# Shaping a minibinder for a bacterial endonuclease/exonuclease/phosphatase domain

A target tyrosine sits on a loop, between a pair of isoleucines and a tryptophan, with charged residues nearby. It belongs to a bacterial endonuclease/exonuclease/phosphatase domain-containing protein, and our binder is a helical miniprotein of 69 residues. All structures and binding effects here are computed, and none has been tested experimentally.

Target sequence: MKLLTLNTHSLIIPEHEAKREIFVDFIAKEQPEVFALQEVNQTASAPLLGEVPAGYYPCPGNNVPLKADNHAAAVAKMLAQRGIHYDWSWLPAKIGYDIYDEGAAVFSRTPITAAENLLLSKSDDYSCWKTRRTLGICAGDVWYYTVHLGWWKDEVEPFAPQWETLSRAAGAKKTAFLLGDFNSEADVRGEGYDLVLRSGWQDTYRLAQERDEGYTVVQAIDGWRDAPDAEAKKRIDQIWCSKAVPVKSSRVVFNGLREPQVSDHAGVLIEL

Starting binder: QEFTAEERRHFRNSEEFEEAMEKFQEKARELVYEFRKKHGDNASDEQMEELFKKLRELLREFREELKES

The binder's second and third helices meet at the target's Tyr97. Each step edits the working design, the best binder so far, and is compared with it.

## Step 1

What is your verdict on alanine 28 to isoleucine with valine 32 to phenylalanine, both in helix 2: tighter, looser or the same? Looser, by prediction.

Ala28 grazed the target's Ile99, and Val32 lay against its Ile12 and Tyr97. With both enlarged, the binder finds no reliable placement, perhaps through crowding. We keep the starting design.

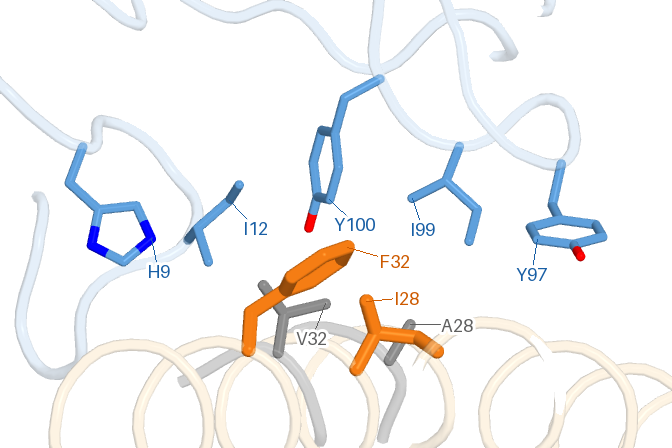
Valine 32 to phenylalanine and alanine 28 to isoleucine near target Ile12, Tyr97 and Ile99, with old side chains gray, new ones orange and target residues blue. These views use one predicted model apiece and draw its polar contacts as dashes; only those that persist from model to model count as bonds in the text.

## Step 2

Say we engineer methionine 21 to glutamate into helix 2: gain, loss or no real change? A predicted gain.

Methionine simply rested against the target's Ser45, whereas glutamate hydrogen-bonds to it. A polar partner probably suits that hydroxyl better. Although the binder's Arg36 loses its hydrogen bond to target Tyr97, this becomes the working design.

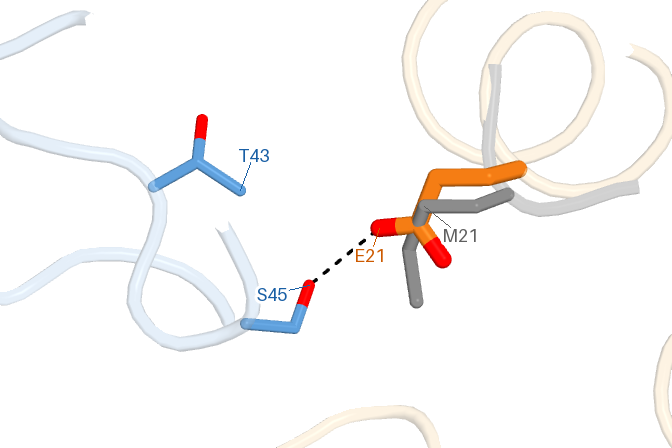
Methionine 21 to glutamate beside target Thr43 and Ser45.

## Step 3

Which way do glutamine 1 to serine, alanine 5 to leucine and valine 32 to isoleucine push predicted binding? Upward.

Positions 1, at the chain's tip, and 5, in helix 1, make no lasting contact before or after. Ile32 meets target Ile12 and Tyr97 as valine did. It may fill the space better, but the contacts don't settle the credit. All three carry forward.

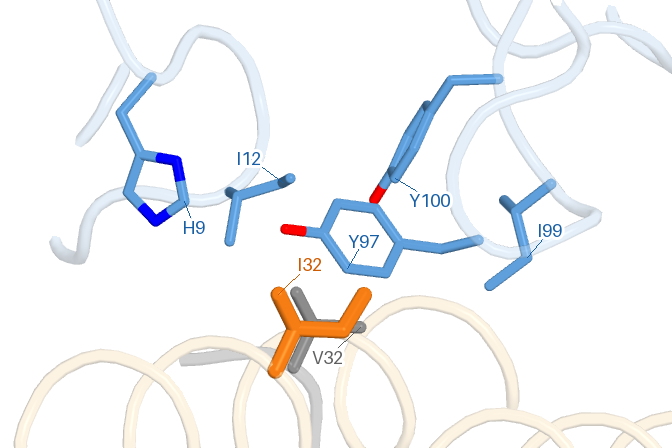
Valine 32 to isoleucine among target Ile12, Tyr97 and Ile99.

## Step 4

Tighter, looser or unchanged with arginine 29 to histidine in helix 2 and aspartate 41 to tryptophan in the following loop? Looser, in the model.

Position 29 trades packing on target Leu11 and Ile12 for a hydrogen bond to Tyr100. Position 41 leaves target Trp151 and a salt bridge with Lys234 to lean on Val217. The new contacts apparently don't repay the old, and we discard both edits.

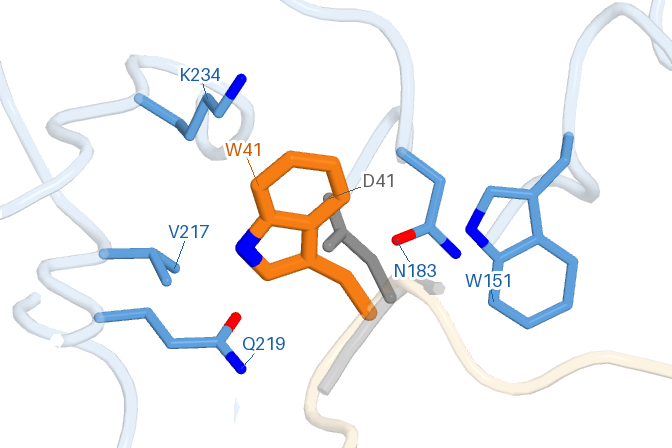
Aspartate 41 to tryptophan near target Trp151, Val217 and Lys234.

## Step 5

Suppose we introduce isoleucine 32 to leucine and, in helix 3, phenylalanine 52 to histidine: do we gain or lose? We expect a loss.

Leu32 still meets target Ile12 and Tyr97, and His52 still meets Tyr97 and Trp129, so the contacts explain little. Leucine's shape or histidine's polarity may fit less well. Neither stays.

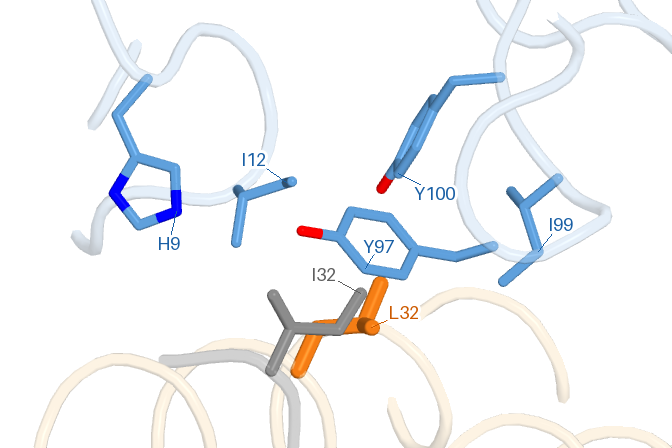
Isoleucine 32 to leucine near target Ile12 and Tyr97.

## Step 6

Where does predicted binding go with glutamate 21 to threonine and tyrosine 33 to histidine, both in helix 2? Downward.

Thr21 only brushes target Thr43 and Ser45, losing the hydrogen bond. His33 keeps target Pro14 but lets go of Ile13. Both replacements may be too short, and the working design stands.

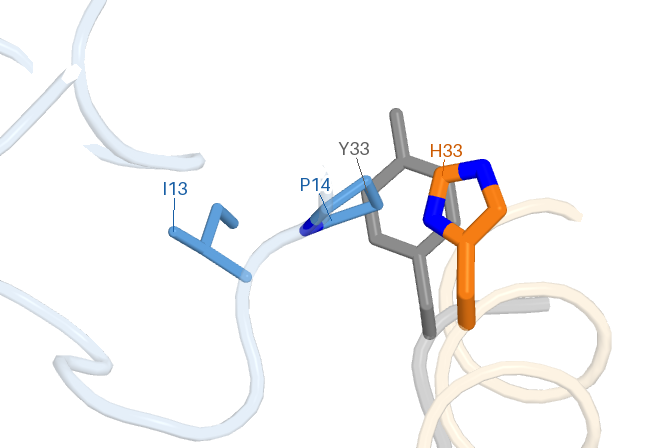
Tyrosine 33 to histidine beside target Ile13 and Pro14.

## Step 7

How would you judge asparagine 42 to histidine with alanine 43 to proline, in the loop before helix 3? The prediction is tighter.

Asn42 hardly reached target Lys234; His42 lies against Trp151 and Asp154, hydrogen-bonding to the latter. Pro43 skims target Trp129, where alanine had no stable contact, and may stiffen the loop. The binder's Asp41 also gains a backbone hydrogen bond with Trp151, and its Met48 reaches Tyr97. We adopt the pair.

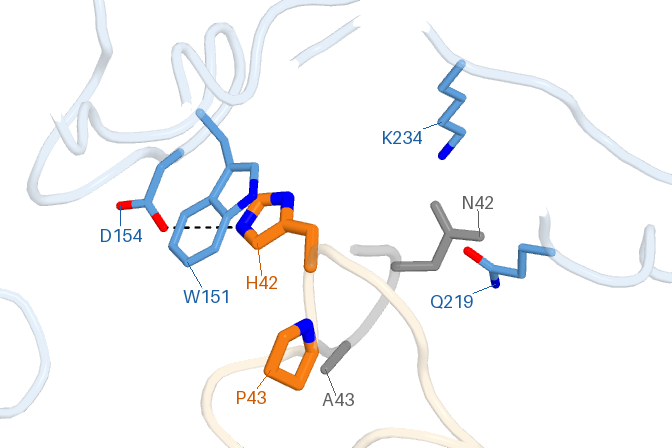
Asparagine 42 to histidine and alanine 43 to proline near target Trp151 and Asp154.

## Step 8

Say we combine arginine 36 to isoleucine in helix 2, aspartate 41 to proline, and aspartate 45 to histidine in helix 3: gain or loss? A large predicted loss.

Arg36 hydrogen-bonded to target His9 and paired with Glu39 and Asp264; isoleucine only rests on His9. Pro41 abandons target Trp151 and Lys234 for Trp224, and His45 forfeits the salt bridge to Lys130. The binder shifts, plausibly for want of charge pairing. We reject the set.

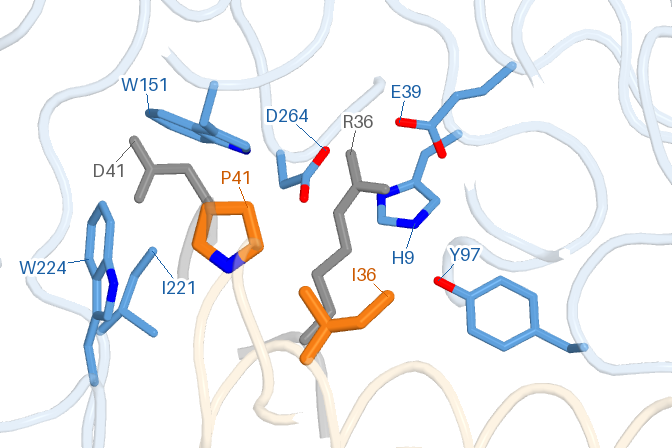
Arginine 36 to isoleucine and aspartate 41 to proline near target His9, Glu39, Trp224 and Asp264.

## Step 9

In which direction do arginine 29 to methionine and histidine 39 to glutamine, both in helix 2, move binding? Downward, as modeled.

Met29 touches target Ile12 as arginine did, and position 39 has no firm partner either way. The binder's Tyr33 slips off target Ile13, but the cause of the decline is unclear. We keep neither edit.

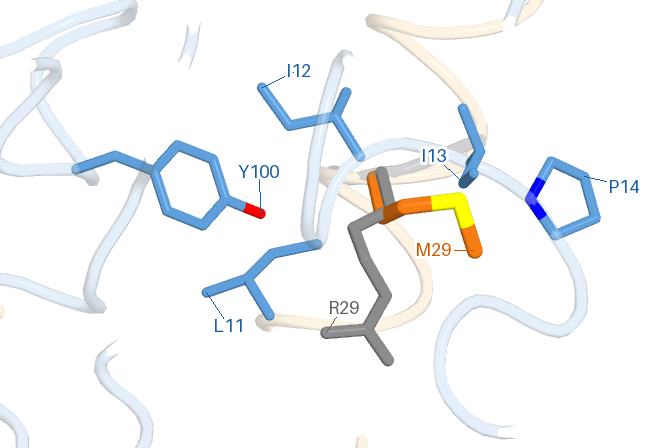
Arginine 29 to methionine beside target Leu11 and Ile12.

## Step 10

Your verdict on arginine 8 to glutamate in helix 1, with isoleucine 32 to serine? Much looser, by prediction.

Position 8 loses its faint touch on target Ser45. Small, polar Ser32 keeps Tyr97 but leaves Ile12, probably underfilling a hydrophobic spot. The binder's Arg36 and Asp41 also lose hydrogen bonds to target His9 and Trp151. Both edits go.

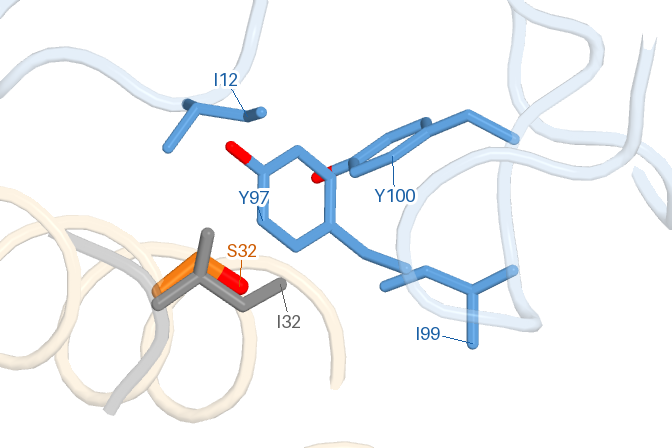
Isoleucine 32 to serine near target Ile12 and Tyr97.

## Step 11

If we build in glutamate 22 to alanine in helix 2, isoleucine 32 to valine, and arginine 56 to lysine in helix 3, what happens? No real change is predicted.

Position 22 stays out of contact, Val32 keeps target Ile12 and Tyr97, and Lys56 newly grazes Asp98. Gains at binder Gln25 and Ala28 may offset polar contacts lost by Arg36 and Asp41. Valine seems tolerable here, but the working design stands.

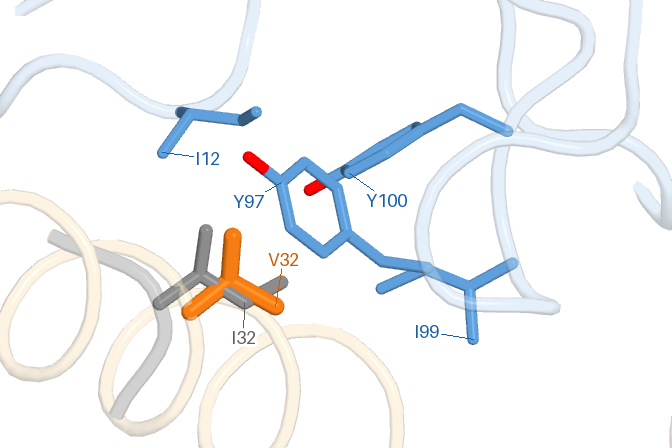
Isoleucine 32 to valine near target Ile12 and Tyr97.

## Step 12

Which way do glutamate 21 to glutamine and aspartate 45 to leucine send predicted binding? Sharply downward.

Gln21 preserves the hydrogen bond to target Ser45. Leu45 settles against target Trp129 but cannot pair with Lys130, and the binder's Asp41 loses its bridge to Lys234. Lost charge pairing is a likely cause, though both edits remove a charge. We discard them.

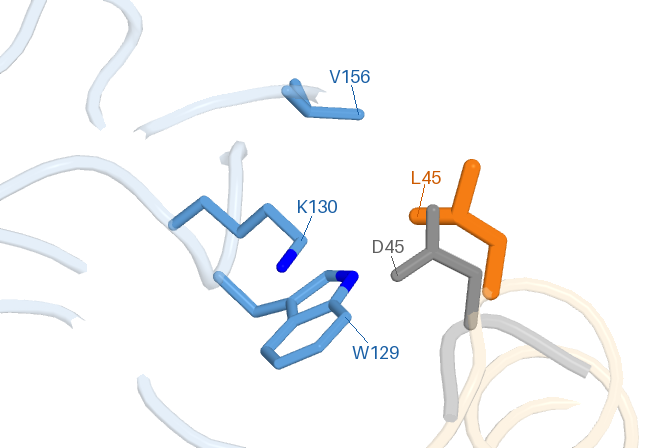
Aspartate 45 to leucine beside target Trp129 and Lys130.

## Step 13

Is binding tighter, looser or the same with alanine 28 to valine alone? Looser, the model says.

Valine presses on target Ile99, which alanine only grazed. The binder's Arg36 regains its hydrogen bond to Tyr97, but its Tyr33 loses target Ile13 and its Met48 loses Tyr97. Extra bulk may disturb the wider fit, so alanine stays.

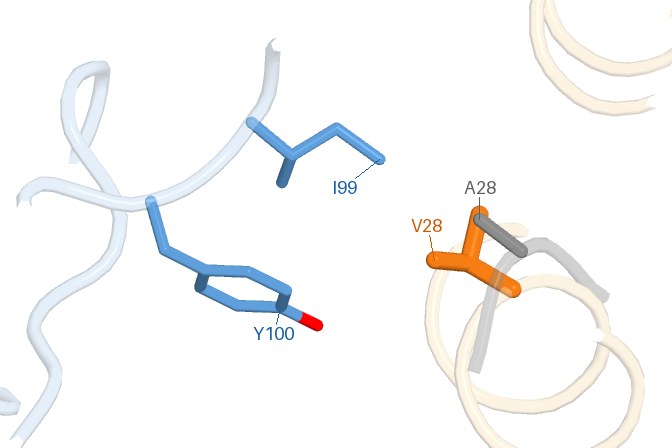
Alanine 28 to valine beside target Ile99 and Tyr100.

## Step 14

Say we engineer arginine 36 to glutamine, aspartate 41 to serine and, in helix 3, methionine 48 to phenylalanine: gain or loss? A large expected loss.

The original residues engaged the target's acidic pair, its Lys234, and its Tyr97 and Trp129, respectively. Now no dependable complex emerges. Missing charges or added bulk could be responsible, and we keep none of the edits.

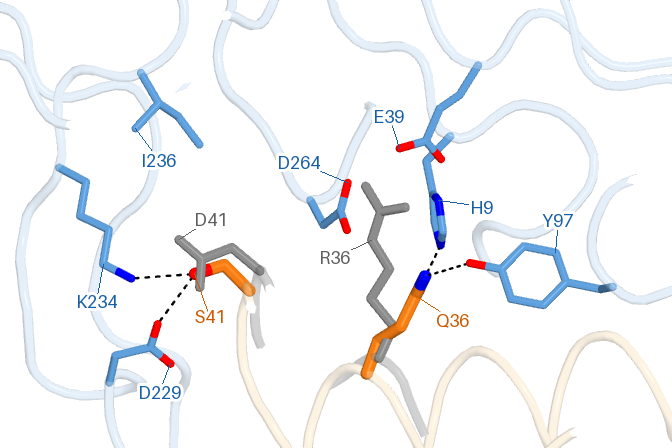
Arginine 36 to glutamine and aspartate 41 to serine near target Glu39, Lys234 and Asp264.

## Step 15

Where do histidine 42 to tyrosine, aspartate 45 to valine and, in helix 3, leucine 55 to valine take predicted binding? Far downward.

Tyr42 keeps target Trp151 but swaps its hydrogen bond from Asp154 to the backbone of Asn183. Val45 cannot form the Lys130 salt bridge, and Val55 scarcely reaches Tyr97, where leucine sat firmly. The valines probably cost both charge pairing and packing. We drop all three.

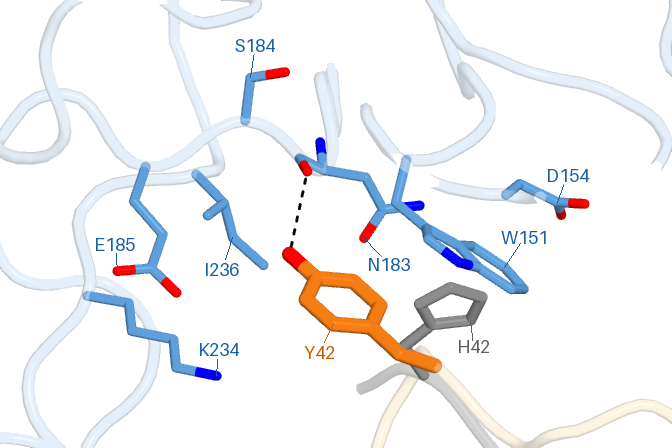
Histidine 42 to tyrosine near target Trp151, Asp154 and Asn183.

## Step 16

What is the verdict on glutamate 22 to alanine with glutamine 25 to isoleucine, in helix 2? Tighter, by prediction.

Position 22 still has no steady partner. Gln25 only skimmed the surface, whereas Ile25 nestles against target Thr43 and Ile99. Binder residues 29, 32 and 33 gain contacts with target Ile12 or Ile99, though Arg36 loses its bridge to Asp264. Better hydrophobic packing is the likely reason, but isoleucine is not tested alone. Both edits carry forward.

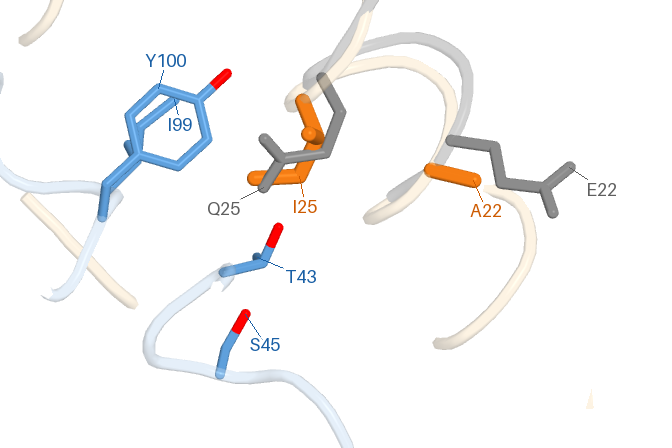
Glutamine 25 to isoleucine and glutamate 22 to alanine near target Thr43 and Ile99.

## Step 17

Suppose we add alanine 28 to valine and, in helix 3, lysine 67 to isoleucine: gain, loss or no change? A predicted loss.

Position 67 stays out of the interface. Val28 again leans on target Ile99, while binder Ile32 loses that contact and Tyr33 loses Ile12. The binder's Arg36 recovers target Asp264 but loses its His9 hydrogen bond. Crowding again seems plausible, and we keep neither edit.

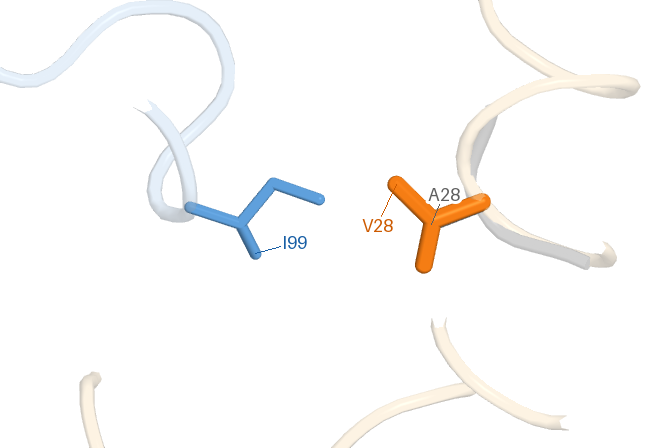
Alanine 28 to valine beside target Ile99.

## What this target wants

The best design comes from step 16, with a confidently modeled interface and far better predicted binding than the start.

Final binder: SEFTLEERRHFRNSEEFEEAEAKFIEKARELIYEFRKKHGDHPSDEQMEELFKKLRELLREFREELKES

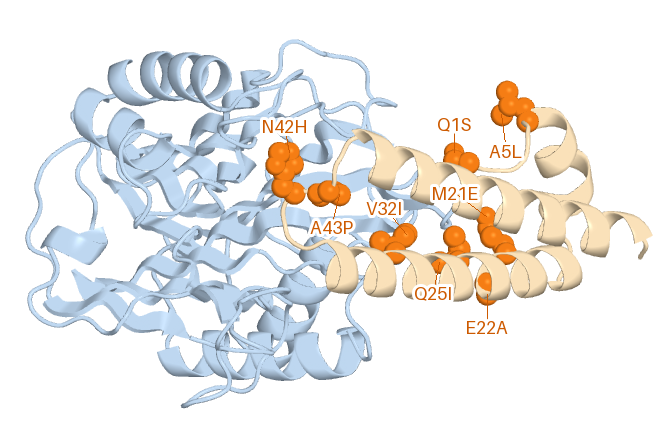
The final complex, with the target pale blue, the binder pale orange and side chains that differ from the start as orange spheres.

The predictions favor a fitted hydrophobic center. Binder Phe24, Ile25 and Ile32 cover target Ile99, while Arg29, Ile32 and Tyr33 meet Ile12. Met48, Leu51, Phe52 and Leu55 gather around target Tyr97. Position 32 suits isoleucine or valine, and position 28 is best left as alanine.

Around that center, they favor matched polar partners: binder Glu21 for target Ser45, Arg36 for His9 and Glu39, Asp41 for Lys234, and Asp45 for Lys130. In the binder's loop, His42 with Pro43 suits the surface at target Trp151.

They argue against bulk at 28, against serine or phenylalanine at 32, and against removing the charges at 36, 41 and 45, although most of that evidence comes from combined edits.